# Shaping a minibinder against a SnoaL-like protein

The target is a SnoaL-like domain-containing protein from Burkholderia, possibly one domain of the full protein.

Target sequence: MTPQETIDRMEIQDLLTRYCHAVDRHDWHEFERLFAANATLDYTAFGGPAGSRAEIAAYLEHVTSAMRGTQHTISTSLLIVDGDAATARTAGQAMMISAGEAGDDRVCFVGLWYRDLLVRTECGWRIQRRTQERSWMHNAPPVTAS

The binder is a helical miniprotein of 86 residues.

Starting sequence: MKEALKEIKKVIKGYEGDPAVGPIFKRVFENLERLLKSGDFEGAAAAIYFFRAHPEIYKPMKKAYKEALKEFEKKKKKKKKKKKKK

This is the structural model for those sequences.
């Protein structure tokens, strides 16, 4: 592994980590430092939209603004760096926290994979294409009440 | 289900002038229609949950989901019991 590849891998891991913090803090301006300007994001696996970084940020703000909080975590990222391009397959988990009927926390757990195509730009690495893959969900509110 | 979704689409169109939510409401609803049509009820449930802060959309959407599920189960029964030929 070359010194440049080592730096690239560290920068990409940091970028993937910063995404989780950006969502949990509602720091949507940070998406400009995470995604390329012309990036495409496909969040349809969990019922969201496909769209631009701005459209996905607006979607995530709308989803999370009605919650008590969220906590996104990632691990086990398979990263392949090839010059000025890279691919990543990253396991993710998110806790989506809402108010329960008694005023307690109701936690919905989401398990997913992010499949990312990344490109090196003049300003650093950016995600050019992201696809969200559904793996599992636990404790989602049932669609049983009329 | 088709009738319920048409009514919900009208409500969602009422938001199209809102730059914060108009475009994303439309896109999420389009995906929900696709998910229901394809029988992906786990994905559809997730899409419905997106609208939970909007009872005017969320409540009738849950009703439409139940109707779609009933239609899906009917198709499964017909598929298993290959109907008579004429």
């Amino acid at each position: 592994m070359t010194p440049q590849e080592t730096i690239d891998r560290m920068e990409i891991q940091d970028l993937l980590t910063r995404y989780c913090h950006a969502v949990d803090r509602h720091d949507w301006h940070e998406f400009e430092r995470l995604f390329a300007a012309n990036a495409t994001l496909d969040y349809t696996a969990f019922g969201g939209p496909a769209g631009s970084r701005a459209e996905i940020a607006a979607y995530l703000e709308h989803v999370t603004s009605a919650m008590r909080g969220t906590q996104h975590t990632i691990s086990t990222s398979l990263l392949i760096v090839d010059g000025d391009a890279a691919t990543a397959r990253t396991a993710g988990q998110a806790m989506m926290i809402s108010a329960g009927e008694a005023g307690d926390d109701r936690v919905c757990f989401v398990g997913l994979w992010y499949r990312d195509l990344l490109v090196r730009t003049e300003c650093g690495w950016r995600i050019q294409r992201r696809t969200q893959e559904r793996s599992w969900m636990h404790n989602a509110p049932p669609v049983t009440a009329s | 289900m088709k009738e319920a979704l048409k009514e919900i689409k009208k409500v969602i169109k009422g938001y199209e002038g809102d730059p914060a939510v108009g475009p994303i409401f439309k896109r999420v609803f389009e995906n929900l229609e696709r998910l229901l049509k394809s029988g992906d009820f786990e994905g559809a449930a997730a899409a419905i949950y997106f609208f939970r802060a909007h009872p005017e959309i969320y409540k009738p959407m849950k009703k439409a989901y139940k109707e779609a599920l009933k239609e899906f189960e009917k198709k499964k029964k017909k598929k298993k019991k290959k109907k008579k030929k004429k």

The site on the target includes a loop from Thr44 to Ala50, a helix bearing Glu55, Tyr59, His62 and Val63, strand residues such as Met96, Arg134 and Met137, and the tail around Pro141 and Val143.

All structures and outcomes here come from computational prediction, not measurement. Each candidate swaps residues in the incumbent, the best binder so far, and is compared with it.

## Around the start of helix 3

Problem: What does D40F do in the loop before the binder's helix 3?

Solution: It is predicted to impair binding. Asp40 forms a salt bridge with target Arg134. Phenylalanine can rest against that arginine but cannot pair with its charge, which probably explains the loss. Asp40 stays.

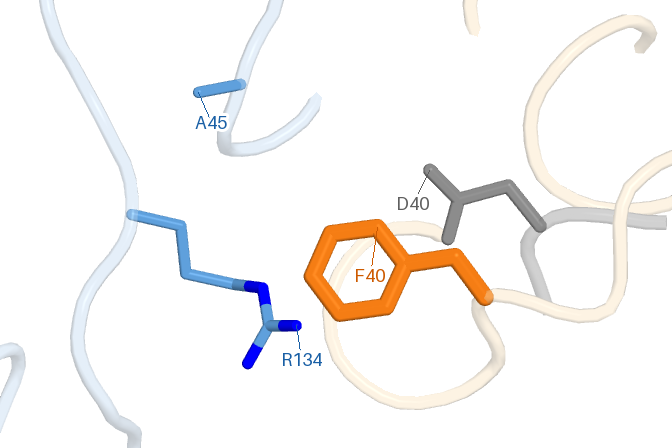
The D40F swap near target Ala45 and Arg134, with the old side chain gray, the new one orange and target residues blue. Throughout, dashed lines are the polar contacts of just the one model drawn; the discussion ignores those that don't recur across predictions.

Problem: How does a candidate combining E42R, A53G and Y65E fare?

Solution: It is expected to be a far weaker binder, and cannot be docked with confidence. In the incumbent, Glu42 grazes target Arg134, Ala53 has no steady partner, and Tyr65 packs against target Val143. Charge repulsion, a looser loop or lost packing could each contribute. All three swaps are dropped.

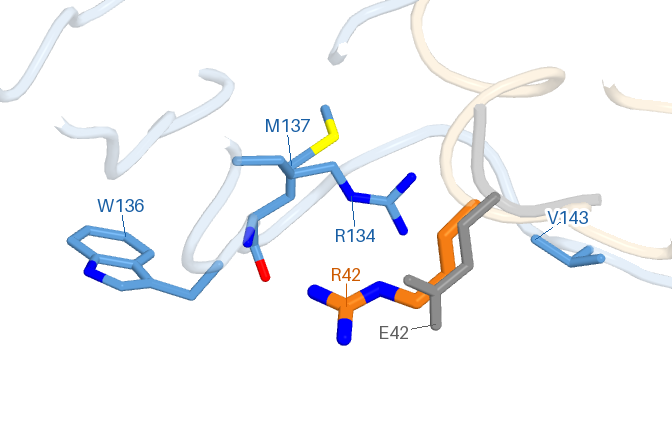
E42R with target Arg134, Trp136, Met137 and Val143.

Problem: What follows from G43E in helix 3?

Solution: The modelled interaction gets much weaker, with no reliable pose. Gly43 lies just within reach of target Gly47 and Arg134. Glutamate might seem a natural partner for arginine, but there may be no room for its side chain. Glycine remains.

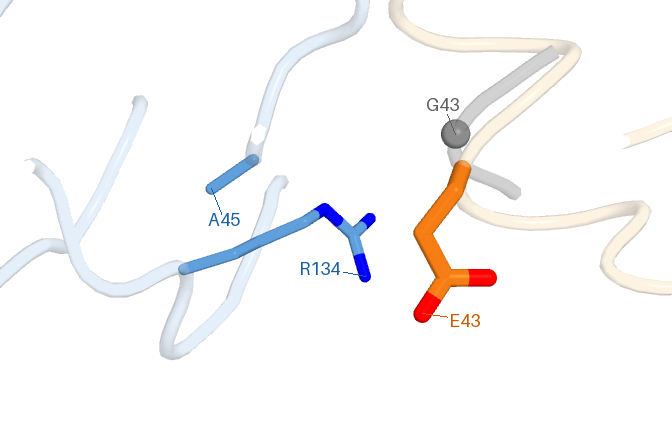
G43E beside target Ala45 and Arg134.

## Along helix 2

Problem: What happens with R27S in helix 2?

Solution: This candidate is predicted to bind far more tightly and becomes the incumbent. Serine gives up arginine's salt bridge to target Glu55, but still touches target Pro49 and hydrogen-bonds to the Ala50 backbone.

Elsewhere, binder Ile48 gains target Val143 and binder Tyr49 gains target Met96 and Cys108, while binder Phe50 leaves target Tyr59 and His62. The shorter side chain may let the binder settle into a better fit.

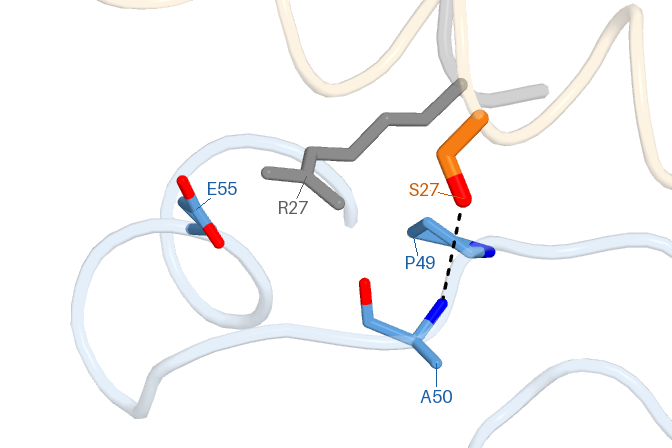
R27S with target Pro49, Ala50 and Glu55.

Problem: What do V21Y, I24V and L35M do together?

Solution: They are predicted to improve binding, and all three carry forward. Tyr21 lies against target Ala58 and His62, where valine only brushed His62. Val24 keeps target Pro49 and Tyr59 and trades Ala58 for Glu55. Met35 rests on target Gly47, which leucine scarcely reached.

Binder Phe51 also gains target Val63, while binder Val28 and Lys66 lose target Tyr59 and Thr144, respectively. Better packing is plausible, but no single swap can take the credit.

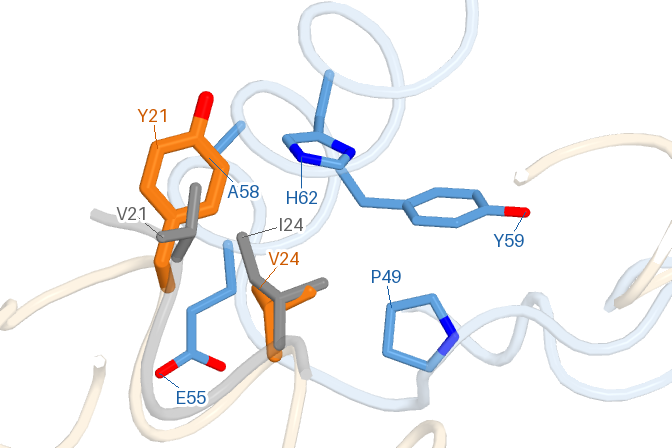
I24V and V21Y with target Pro49, Glu55, Ala58, Tyr59 and His62.

## Helix 3 and its neighbors

Problem: What is the effect of H54N, in the loop after helix 3?

Solution: Predicted binding is essentially unchanged. His54 packs against target His62 and hydrogen-bonds to both its side chain and backbone, whereas asparagine hardly reaches it. The contacts do not explain why this costs so little. The incumbent keeps His54.

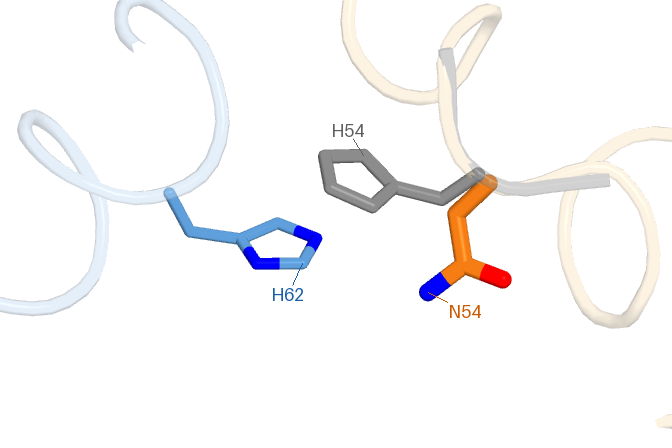
H54N next to target His62.

Problem: How does F50D in helix 3 fare?

Solution: It is predicted to bind far more weakly, and no trustworthy pose emerges. Phe50 sits among target Phe46, Val63, Met67 and Met96. Aspartate would leave this hydrophobic pocket underfilled and bury a charge, so Phe50 stays.

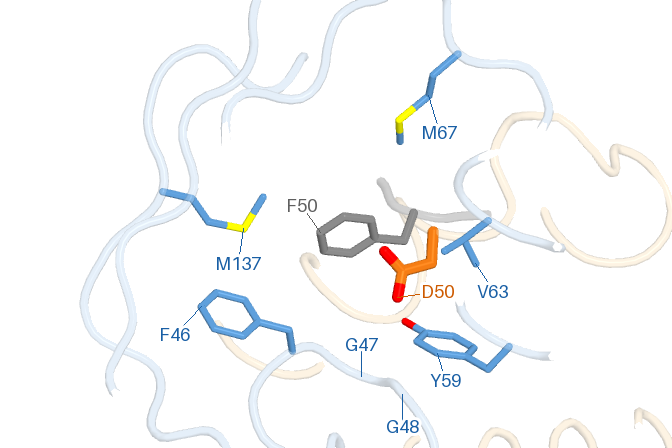
F50D laid onto the incumbent's pose, near target Phe46, Val63, Met67 and Met137.

Problem: What comes of combining V24I, S27R and Y49F?

Solution: The modelled interaction weakens greatly, and the set is discarded. Ile24 regains target Ala58 but loses Pro49 and Glu55, Arg27 restores its salt bridge to Glu55, and binder Pro23 loses its hold on that glutamate. Phe49 keeps tyrosine's partners on the target: Met96, Cys108, Met137, Ala140 and Pro141. The earlier R27S result makes arginine the main suspect, though this candidate cannot separate the swaps.

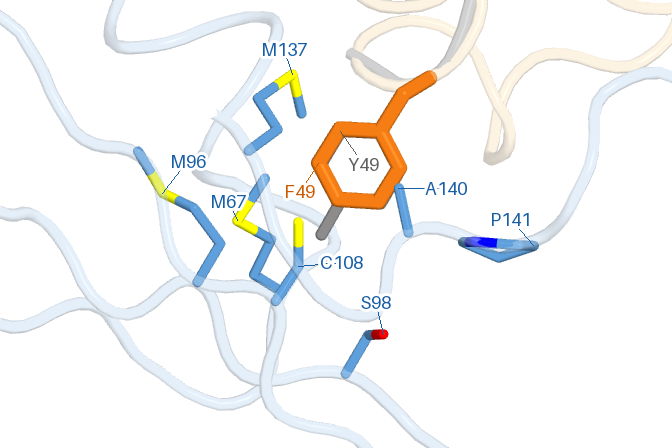
Y49F among target Met96, Cys108, Met137, Ala140 and Pro141.

Problem: What does R52V do just past helix 3?

Solution: The candidate is expected to bind about as well as the incumbent, which stays. Arg52 leans on target Pro141, while valine only skims target Met67, Ser98 and Pro141. Contacts elsewhere are both gained and lost. Neither arginine's length nor its charge seems essential here.

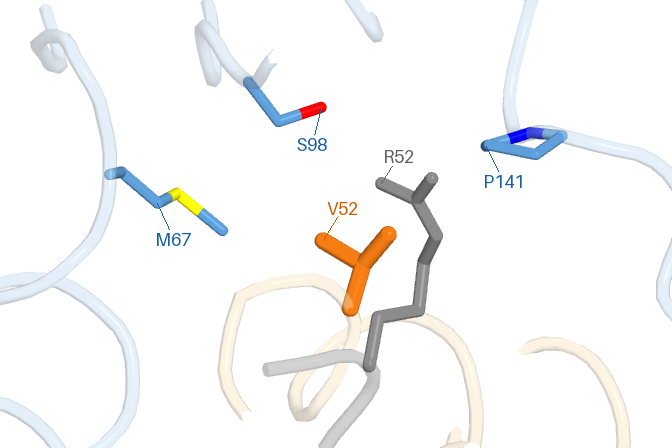
R52V near target Met67, Ser98 and Pro141.

Problem: And what about F50I?

Solution: It is predicted to impair binding severely. Isoleucine keeps target Phe46 and Val63 and picks up Tyr59, but loses Met67 and Met96. Binder Tyr49 also loses target Met137, and binder His54 loses a hydrogen bond to target His62. Hydrophobicity alone seems insufficient without a ring's reach and flat shape. Phe50 remains.

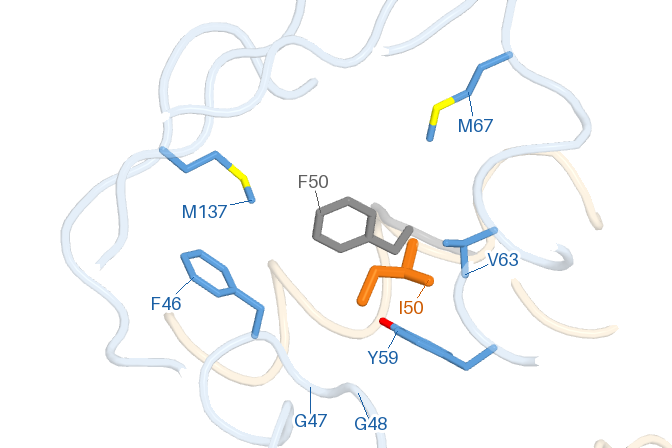
F50I with target Phe46, Tyr59, Val63, Met67 and Met137.

## Along helix 4

Problem: What follows from K66E in helix 4?

Solution: The modelled interaction gets stronger, making this the new incumbent. Lys66 only grazes target Val143 and Thr144, and glutamate has no steady partner. Binder Tyr21 gains a hydrogen bond to the target's Ala58 backbone, and binder Phe50 reaches target Met137, while binder Lys62 loses its bond to the target's Ala145 backbone. The benefit may be indirect, perhaps from easing repulsion in this lysine-rich helix.

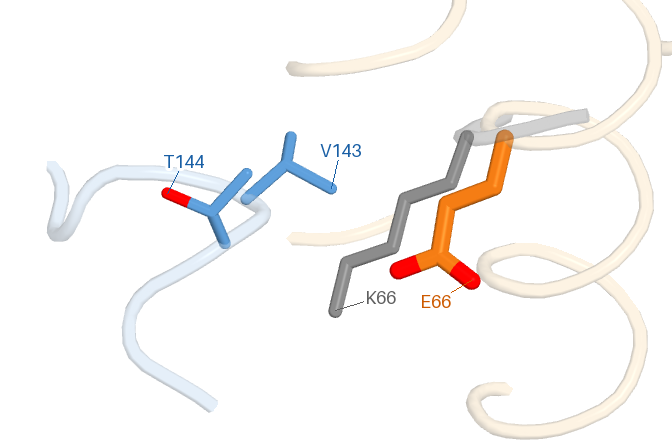
K66E near target Val143 and Thr144.

Problem: What does Y65A do next door?

Solution: It is expected to make a much weaker binder. Tyr65 packs against target Val143, which alanine cannot reach, and a backbone hydrogen bond between binder Ala47 and target Phe46 also disappears. The ring probably helps hold the target's tail, consistent with the earlier candidate containing Y65E. Tyr65 stays.

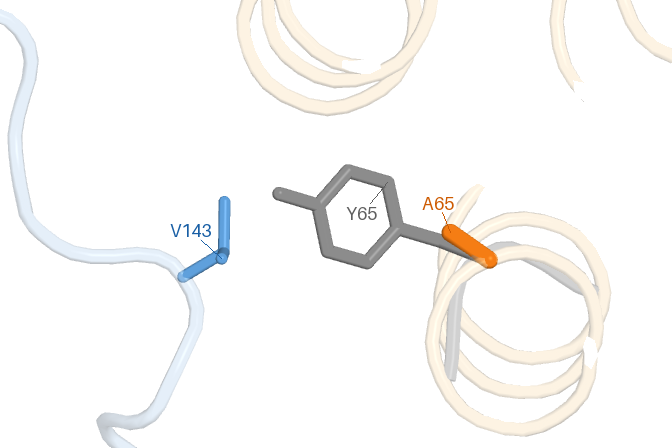
Y65A opposite target Val143.

Problem: How does L69Y fare, one turn further on?

Solution: Predicted binding hardly changes. Neither leucine nor tyrosine makes steady contact with the target, so the ring has no evident partner. Leu69 is retained.

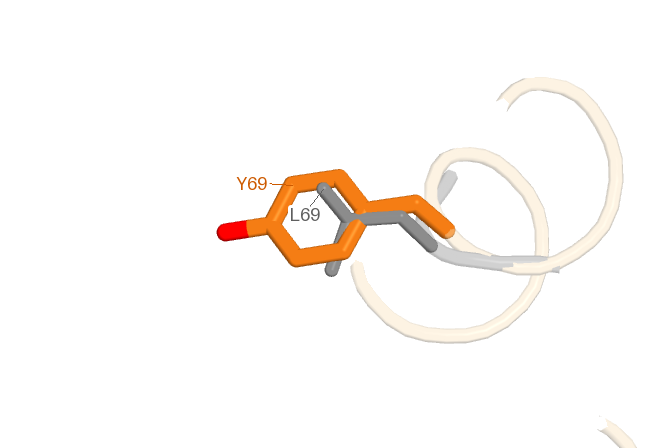
L69Y, with no target residue close enough to be drawn.

## Where helices 2 and 3 meet the target

Problem: What happens with Y21M in helix 2?

Solution: The modelled interaction stays about the same, and Tyr21 is kept. Methionine still packs against target Ala58 and His62, though the hydrogen bond to the Ala58 backbone goes, as does the one between binder Ala47 and target Phe46. Covering this surface seems to matter more than either bond.

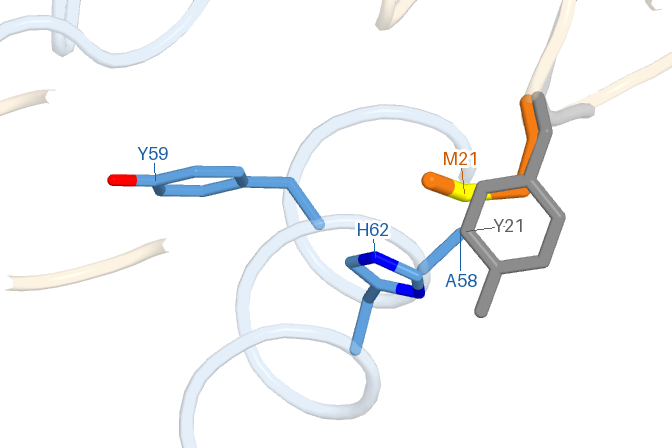
Y21M with target Ala58, Tyr59 and His62.

Problem: What is the effect of P23L in the same helix?

Solution: It is predicted to bind much more weakly, so Pro23 stays. Both residues touch target Glu55. Binder Lys62 gains target Thr144, while the two hydrogen bonds lost with Y21M vanish again. Since that loss was tolerated before, the contacts explain little. Proline's rigid backbone may shape the start of this helix.

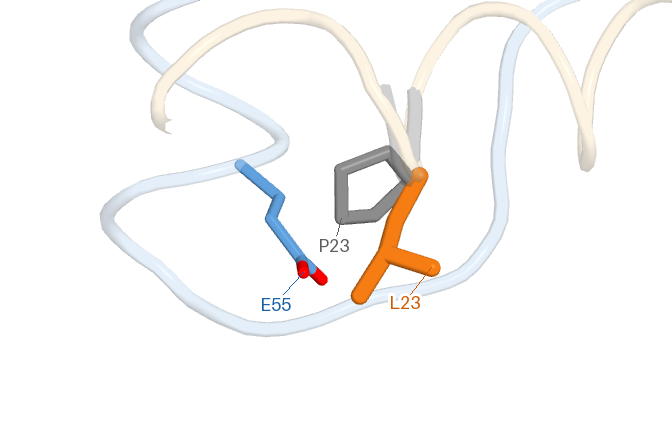
P23L beside target Glu55.

Problem: How does F50H in helix 3 compare?

Solution: It is predicted to impair binding. Histidine keeps target Val63 and hydrogen-bonds to the Phe46 backbone, but gives up packing with Phe46, Met96 and Met137. Binder Ala47 and His54 also lose hydrogen bonds to the target. The drop is milder than with aspartate or isoleucine, suggesting that a flat ring helps, although a polar one suits the pocket less well. Phe50 is kept.

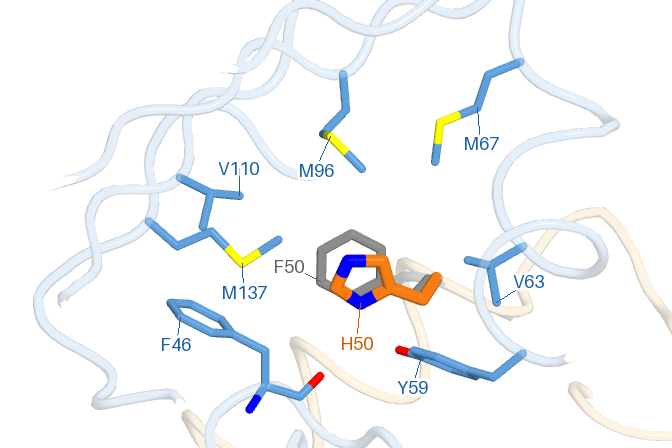
F50H among target Phe46, Val63, Met96 and Met137.

Problem: What does N31D do in helix 2?

Solution: The modelled interaction becomes far weaker, leaving no dependable pose. Asn31 touches target Thr44 and hydrogen-bonds to the backbones of Thr44 and Gly48. Aspartate is similar in shape, but cannot donate hydrogen bonds and would likely face carbonyl oxygens with a negative charge. Asn31 stays.

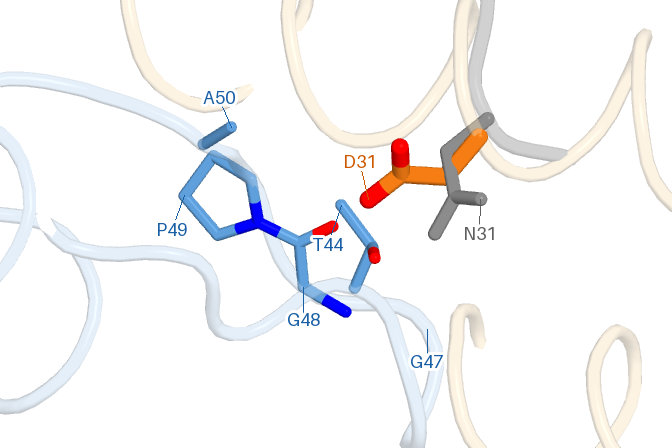
N31D laid onto the incumbent's pose, near target Thr44, Gly47, Gly48, Pro49 and Ala50.

## The interface as a whole

The best design carries V21Y, I24V, R27S, L35M and K66E. Its interface is confidently modelled, and it is predicted to bind far more tightly than the starting design.

Final sequence: MKEALKEIKKVIKGYEGDPAYGPVFKSVFENLERMLKSGDFEGAAAAIYFFRAHPEIYKPMKKAYEEALKEFEKKKKKKKKKKKKK

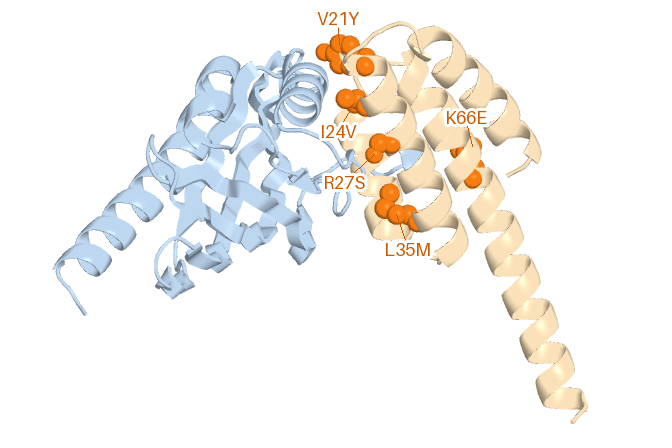
The final complex, with the target pale blue, the binder pale orange and side chains that differ from the start as orange spheres.

The predictions favor a hydrophobic, aromatic center. Binder Phe50 fills the pocket of target Phe46, Val63, Met96 and Met137, flanked by binder Tyr49 and Phe51, while binder Tyr65 covers target Val143.

Around that center, they favor the binder's Asn31 amide against the target's loop backbone, a small serine at binder position 27, and Asp40 paired with target Arg134. The binder also does better in the predictions with Pro23, Gly43 and Glu66. Its position 21 accepts tyrosine or methionine, and positions 52, 54 and 69 tolerate the swaps tried.

They disfavor charged, polar or branched replacements for binder Phe50, trimming Tyr65, acids at 31 or 43, and arginine at 27, despite the salt bridge it offers.